The target is a polymerase beta nucleotidyltransferase domain-containing protein from the Patescibacteria group.

Target sequence: MSSVQYAYMKIKVPAQLEALRNKYQLQLILLHGSHVSGKLHPKSDVDIAVVRERNNSRLDTLSLITDLGTVLATDRIDVADITHADPLFLYAVVAKSQLVAGSLSDFQALQLKAFQRYQDYQPFLKQEAQFIKEQLKTYVSA

Starting minibinder sequence: SVTKDELNDMAPIFKKRFPGNPELTREGNKILMKLLALLGKEDSPEFKEARKELEEFLKRNPGFFYPEEREAFKKLLEKMN

Predicted starting complex, target first:
């Protein structure tokens, strides 16, 4: 099944995914959760992340899931809209994603943005942890 | 009457509230897809059955949703008659 999925994606799926990208006004369609070997477990979800175009304020999520199911020949589709995802979620998804529709330059820009936001977020997590440590010291000392 | 946007807005809620259970998310989304396909045919037996499926699905999973989400679901079901 996973080798058939690769052949299908290589030959027919990219054009169909580009058509869906245009239909739903998406900047990017990404695939993630793939194994290093490139095989998918038969009962695993196909994890899709999308970034909306700037002028698209709303995702028709259920229709997109239906159309992706047709293109990918599975009803085990999971879609996440990461247009405004928080830094940790954005980084987690983008770090292990394949571009399946949209421009490489847009994908690379997203990867850079995700990394930069993740780095900016790290100092806040360290400061929050230090603040909690200081509050615990004060409480215990009193 | 229920709108396409109202149905689409439920799908992210299921995904967020069932983070370790994609099967449950998919089950909820399949019911929403049935309802979406039947907009314009709200008097049909198929729509009424799908509405009943949604109500039963929400009743089976009450502890996953915030109170305001549960209230929104009740109002949505009432719009479906």
């Amino acid at each position: 099944m996973s080798s058939v999925q690769y052949a299908y994606m290589k030959i027919k799926v990219p054009a169909q995914l580009e058509a869906l990208r245009n239909k739903y006004q998406l900047q990017l369609i990404l695939l993630h959760g793939s194994h290093v070997s490139g095989k998918l477990h038969p009962k695993s979800d196909v994890d899709i992340a999308v970034v909306r175009e700037r002028n698209n304020s709303r995702l028709d999520t259920l229709s997109l899931i239906t159309d992706l199911g047709t293109v990918l020949a599975t009803d085990r589709i999971d879609v996440a809209d990461i247009t405004h995802a928080d830094p940790l979620f954005l980084y987690a998804v983008v770090a292990k994603s394949q571009l399946v529709a949209g421009s490489l330059s847009d994908f690379q820009a997203l990867q850079l943005k995700a990394f930069q936001r993740y780095q900016d977020y790290q100092p806040f997590l360290k400061q929050e942890a230090q603040f909690i440590k200081e509050q615990l010291k004060t409480y215990v000392s009193a | 009457s229920v709108t396409k946007d109202e149905l689409n807005d439920m799908a992210p809620i299921f995904k967020k509230r069932f983070p370790g259970n994609p099967e449950l998310t998919r089950e909820g989304n399949k019911i929403l897809m049935k309802l979406l396909a039947l907009l314009g045919k709200e008097d049909s037996p198929e729509f009424k059955e799908a509405r009943k499926e949604l109500e039963e699905f929400l009743k089976r999973n009450p502890g996953f949703f915030y109170p305001e989400e549960r209230e929104a679901f009740k109002k949505l079901l009432e719009k479906m008659n």

All structures and binding outcomes here come from computation, not measurement.

Would M33R be a step backward for this binder? No, it is a predicted step forward. In the binder's second helix, M33 rests against the target's L62 and I65. Arginine keeps both contacts and adds a hydrogen bond to the target's T66, though binder K30 loses its salt bridge to target D75. A long stem with a polar tip seems to suit this greasy patch with a polar edge. The mutant becomes the parent sequence, on which further swaps are made.

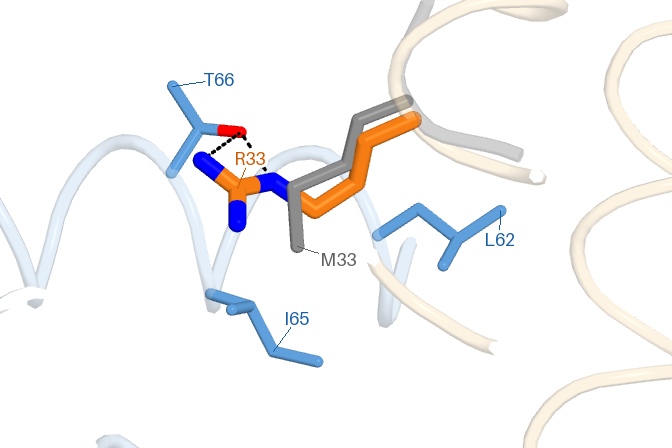
M33R beside target L62, I65 and T66, with the old side chain gray, the new one orange and target residues blue. Dashes in these pictures mark polar contacts in a single prediction; the description keeps to bonds found in a majority of the models.

What happens to binding when the binder carries N8L? It is predicted to deteriorate sharply. N8, in the first helix, hydrogen-bonds to the target's D60 and to the backbone of T61 and L62. Leucine's side chain can make none of these bonds, which may be why the mutant finds no reliable placement. N8 stays.

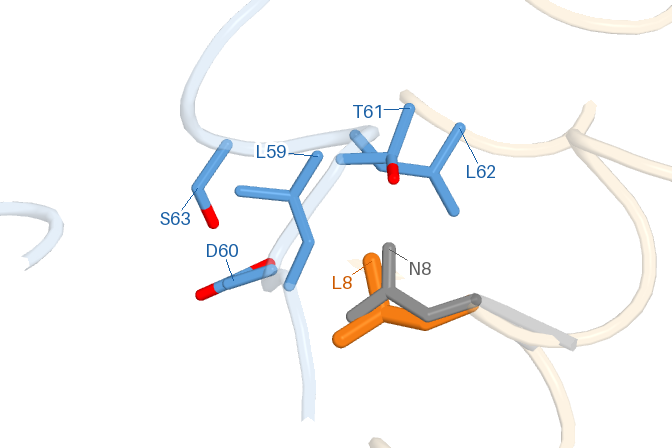
N8L laid onto the parent's pose, near target L59 through S63.

Does the K15N mutant bind more tightly than the parent sequence? No, far less tightly, by prediction. K15, also in the first helix, forms a salt bridge with the target's D78 and lies against V79 and A80. Asparagine is shorter and uncharged, so it probably leaves D78 without its partner. The mutant's position on the target is uncertain, and the swap is dropped.

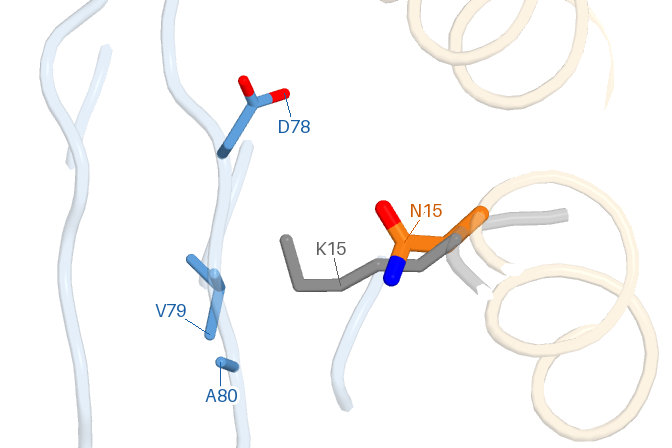
K15N with target D78, V79 and A80.

Should we expect R33F to leave binding intact, or change it? The prediction is a large change for the worse. Phenylalanine might seem a natural match for the target's L62 and I65, but no convincing pose emerges. Losing the bond to T66 is unlikely to be the whole story, since methionine managed without it. The rigid ring may fit poorly where a flexible chain can settle. R33 remains.

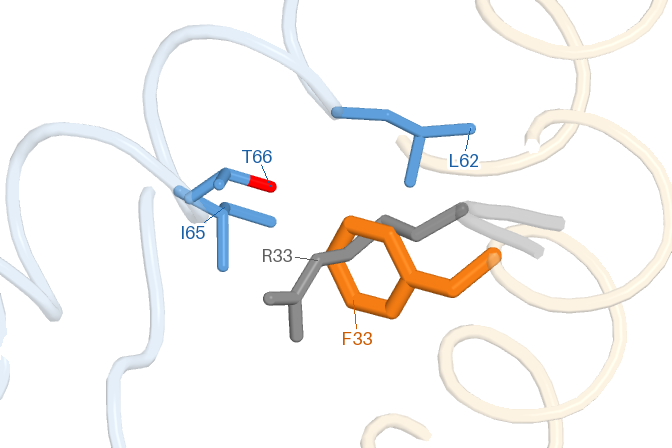
R33F with target L62, I65 and T66.

Is P19Q worth making? Not for binding, where no real change is expected. Position 19 lies in the loop after the binder's first helix, and neither proline nor glutamine holds a steady contact with the target here. The parent sequence is unchanged.

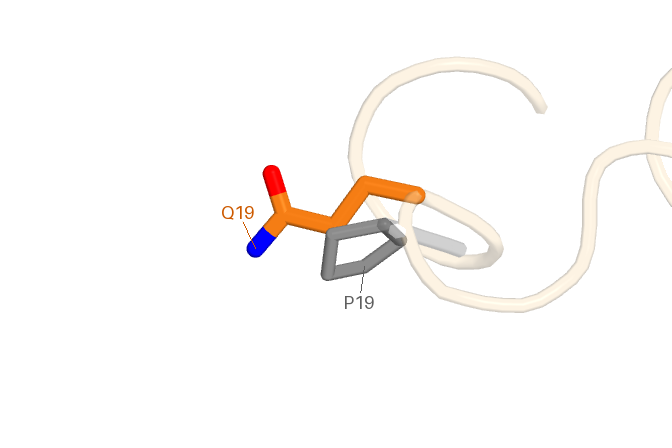
P19Q, with no target residue close enough to draw.

A quick check on A11E, E23K and L36A together: gain, loss or wash? A heavy predicted loss. Binder A11 and L36 both sit against the target's L62, while E23 pairs with the target's R76. The swaps put a charge beside the leucine, trim away nonpolar surface and reverse a favorable charge. Any of these could explain why the mutant has no dependable pose, and none is kept.

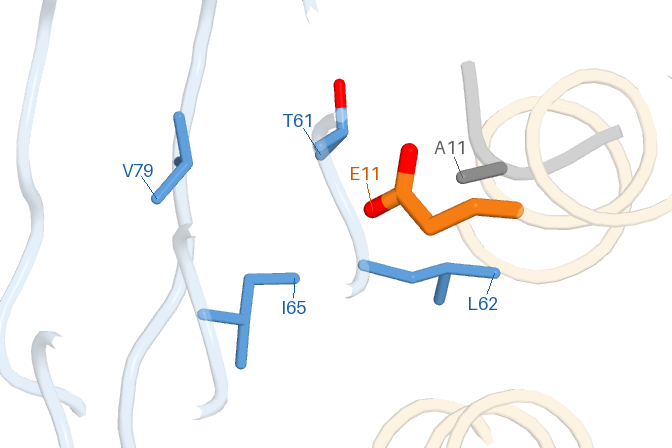
A11E with target T61, L62, I65 and V79.

Would combining K15N, G20Y and T25R set the binder back? No, predicted binding moves forward, and the binder shifts on the target. Residue 15 gives up its salt bridge to target D78 and its contacts with V79 and A80. As asparagine, it nestles against D81 and hydrogen-bonds to that residue's backbone. In the loop, G20 had no steady contact, but tyrosine leans on the target's F89 and hydrogen-bonds to its backbone and to D86. In the second helix, T25 only grazed D78, whereas arginine lies against it and forms a salt bridge.

With the shift, binder P19 reaches target F89 and A11 reaches T61, while K4, D5 and N8 loosen their hold around the target's R58 and D60. Binder E23 ends up near the like-charged target D45. Since K15N fared badly alone, a plausible reading is that R25 takes over the pairing with D78, though no swap can be credited separately. All three enter the parent sequence.

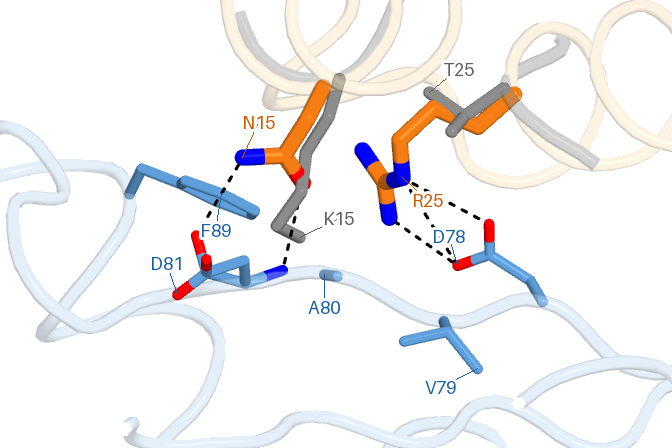
K15N and T25R with target D78 through D81 and F89, the old binder laid onto the new pose.

How does binding respond to N15Q, P19R and R25T together? It is expected to fall steeply. Glutamine lengthens the side chain that fits against target D81, arginine replaces the proline touching F89, and threonine cannot form a salt bridge with D78. The unpaired aspartate is a tempting explanation, but with three swaps and no trustworthy pose, the cause stays open. The parent sequence stands.

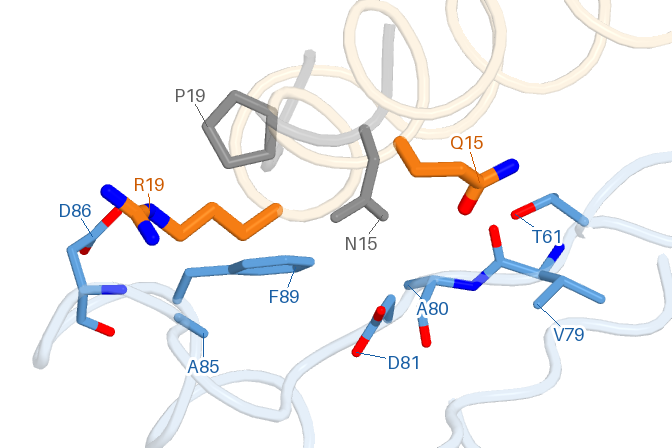
N15Q and P19R laid onto the parent's pose, with target residues including D81, D86 and F89.

Does a mutant with N8Y, Y20K and R25K hold the target more tightly than its parent? No, its modelled grip is much weaker, with no settled pose. N8 by now only brushes the target's R58, D60 and L62, and tyrosine adds considerable bulk there. Y20K removes the ring that meets F89, while R25K keeps the charge facing D78 but offers fewer hydrogen-bonding options. Their effects cannot be separated, and all are discarded.

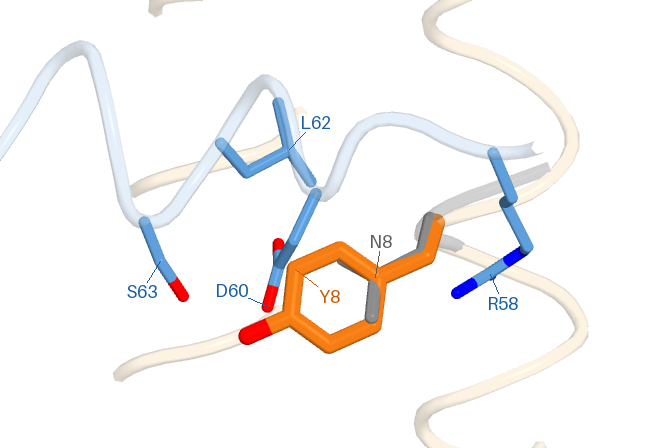
N8Y laid onto the parent's pose, with target R58, D60, L62 and S63.

Should Y20K, P22E and E23Q leave binding as it is? No, they are predicted to make it much worse. Again the tyrosine against target F89 is removed. P22, early in the second helix, skims the target's D47 and D78, so glutamate would bring a negative charge toward two others. E23Q should ease repulsion from target D45, yet the mutant cannot be placed with confidence. Y20K is now shared by two large losses, which is suggestive, but it is never tested alone. These swaps are left behind.

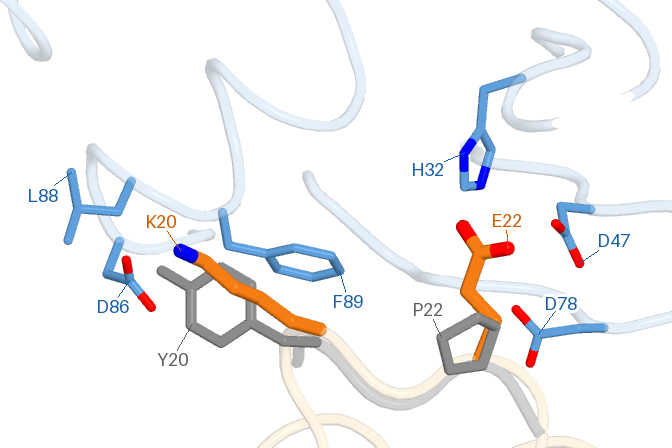
Y20K and P22E laid onto the parent's pose, with target residues including D47, D78, D86 and F89.

Is P19Q worth making on the current parent sequence? Probably, yes, as a gain is predicted. Proline now touches the target's F89. Glutamine keeps that contact and adds hydrogen bonds to both the side chain and backbone of D86. Nearby, binder R25 trades its packing on target D78 for packing on A80, and R26 loses a salt bridge to target D47. The same swap made no difference earlier, presumably because the loop had not yet come within reach. Q19 joins the parent sequence.

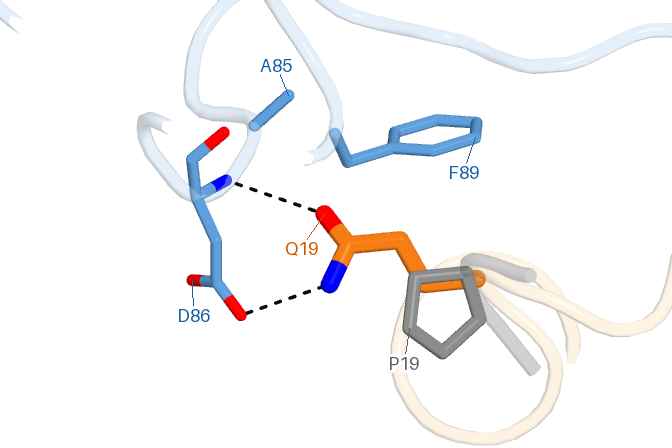
P19Q with target A85, D86 and F89.

And N29I: gain, loss or wash? A large computed loss. From the second helix, N29 fits against the target's L62 and I65, whereas isoleucine holds only L62. Binder Y20 picks up target L88, but R25 slips from A80 and R26 stops packing on R76. Although greasier, isoleucine branches close to the backbone and may be the wrong shape for this spot. N29 is retained.

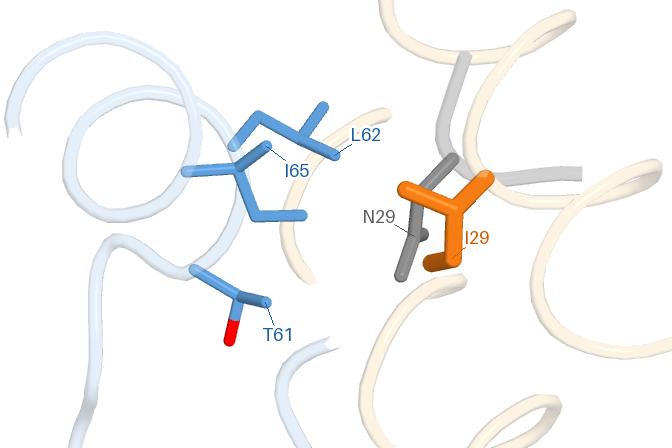
N29I with target T61, L62 and I65.

Would E55K, Y66K and N81Q be a step backward? No, the prediction is closer to standing still. Binder position 55 is in the third helix, and 66 and 81 are in loops. None touches the target steadily before or after, so the added positive charge apparently finds no partner. The swaps are not adopted.

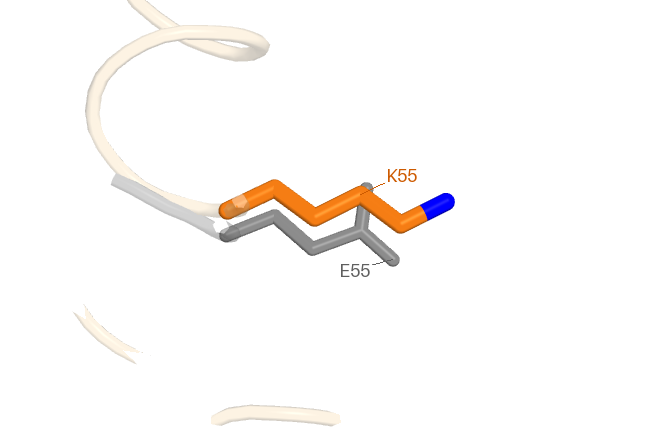
E55K, with no target residue near enough to show.

What becomes of binding with N15S? Predicted binding drops a long way. Serine loses asparagine's packing and backbone hydrogen bond at the target's D81, and merely grazes V79. Binder R25 and R26 also lose their packing on target A80 and D78, respectively. Serine is probably too short to hold this part of the interface together, and N15 stays.

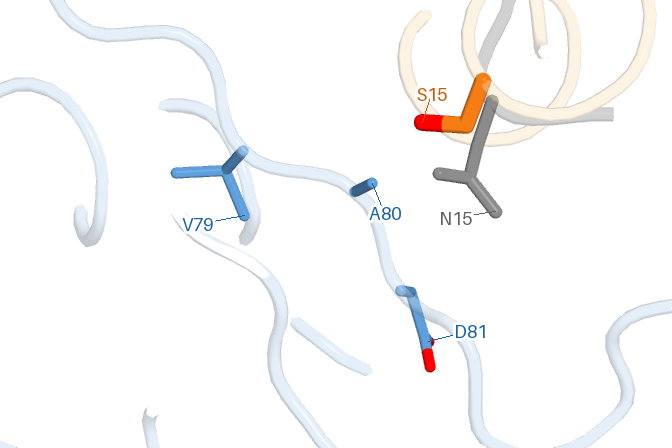
N15S with target V79, A80 and D81.

Does the R33W mutant bind more tightly than the parent sequence? No, it is modelled to bind far more weakly. Arginine's packing on target L62 and I65 and its bond to T66 dwindle to glancing contacts, and binder R26 stops packing on target R76. Together with the phenylalanine result, this suggests the site accommodates a slender, flexible chain better than a ring. The arginine is kept.

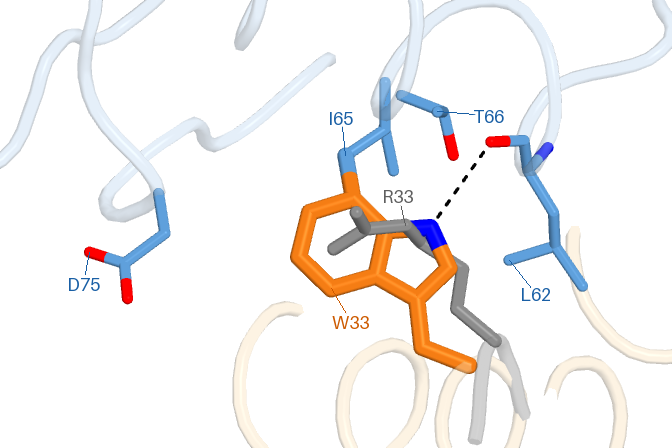
R33W with target L62, I65, T66 and D75.

Should we expect K52R to preserve binding, or alter it? It is predicted to leave binding about the same. This third-helix swap exchanges one positive side chain for another, and neither has a lasting contact with the target. The parent sequence keeps K52.

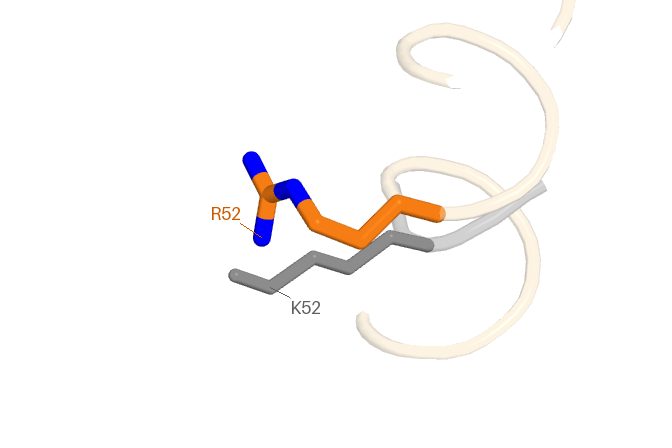
K52R, with no target residue within drawing range.

The best design overall carries K15N, P19Q, G20Y, T25R and M33R. It is predicted to bind far better than the starting sequence, and its interface is modelled with confidence.

Final sequence: SVTKDELNDMAPIFNKRFQYNPELRREGNKILRKLLALLGKEDSPEFKEARKELEEFLKRNPGFFYPEEREAFKKLLEKMN

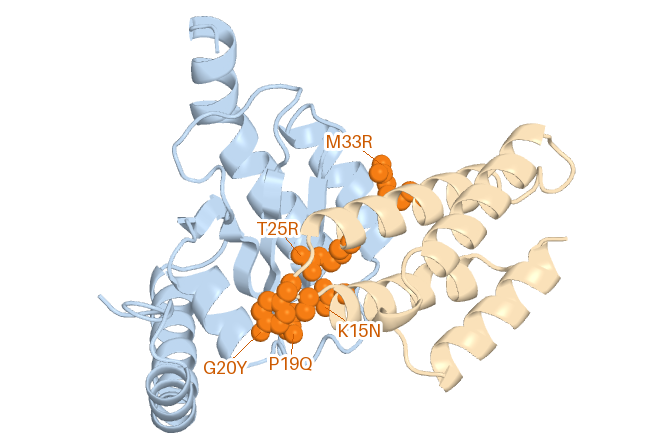
The final complex, with the target pale blue, the binder pale orange and side chains that differ from the start as orange spheres.

The predictions favor a binder that surrounds the target's L62 with A11, N29, L32, R33 and L36. Position 29 does better with asparagine than isoleucine, and position 33 does best with a flexible chain that crosses I65 and hydrogen-bonds to T66. The target's D78 appears to want a positive partner, here R25, with an asparagine at binder position 15 reaching the backbone of target D81. In the binder's loop, glutamine at 19 bonds to target D86 and tyrosine at 20 rests on F89. Salt bridges from binder D5 and D9 to target R58, and from binder R26 to target D45, complete the interface.

The predictions argue against aromatic rings at binder position 33, isoleucine at 29, serine at 15 and, at least in the starting pose, leucine at 8. Less certainly, they discourage giving up Y20 or R25. The swaps tried away from the interface offer no predicted benefit, but as positions 15 and 19 show, a swap's value can change once its neighbors and the pose do.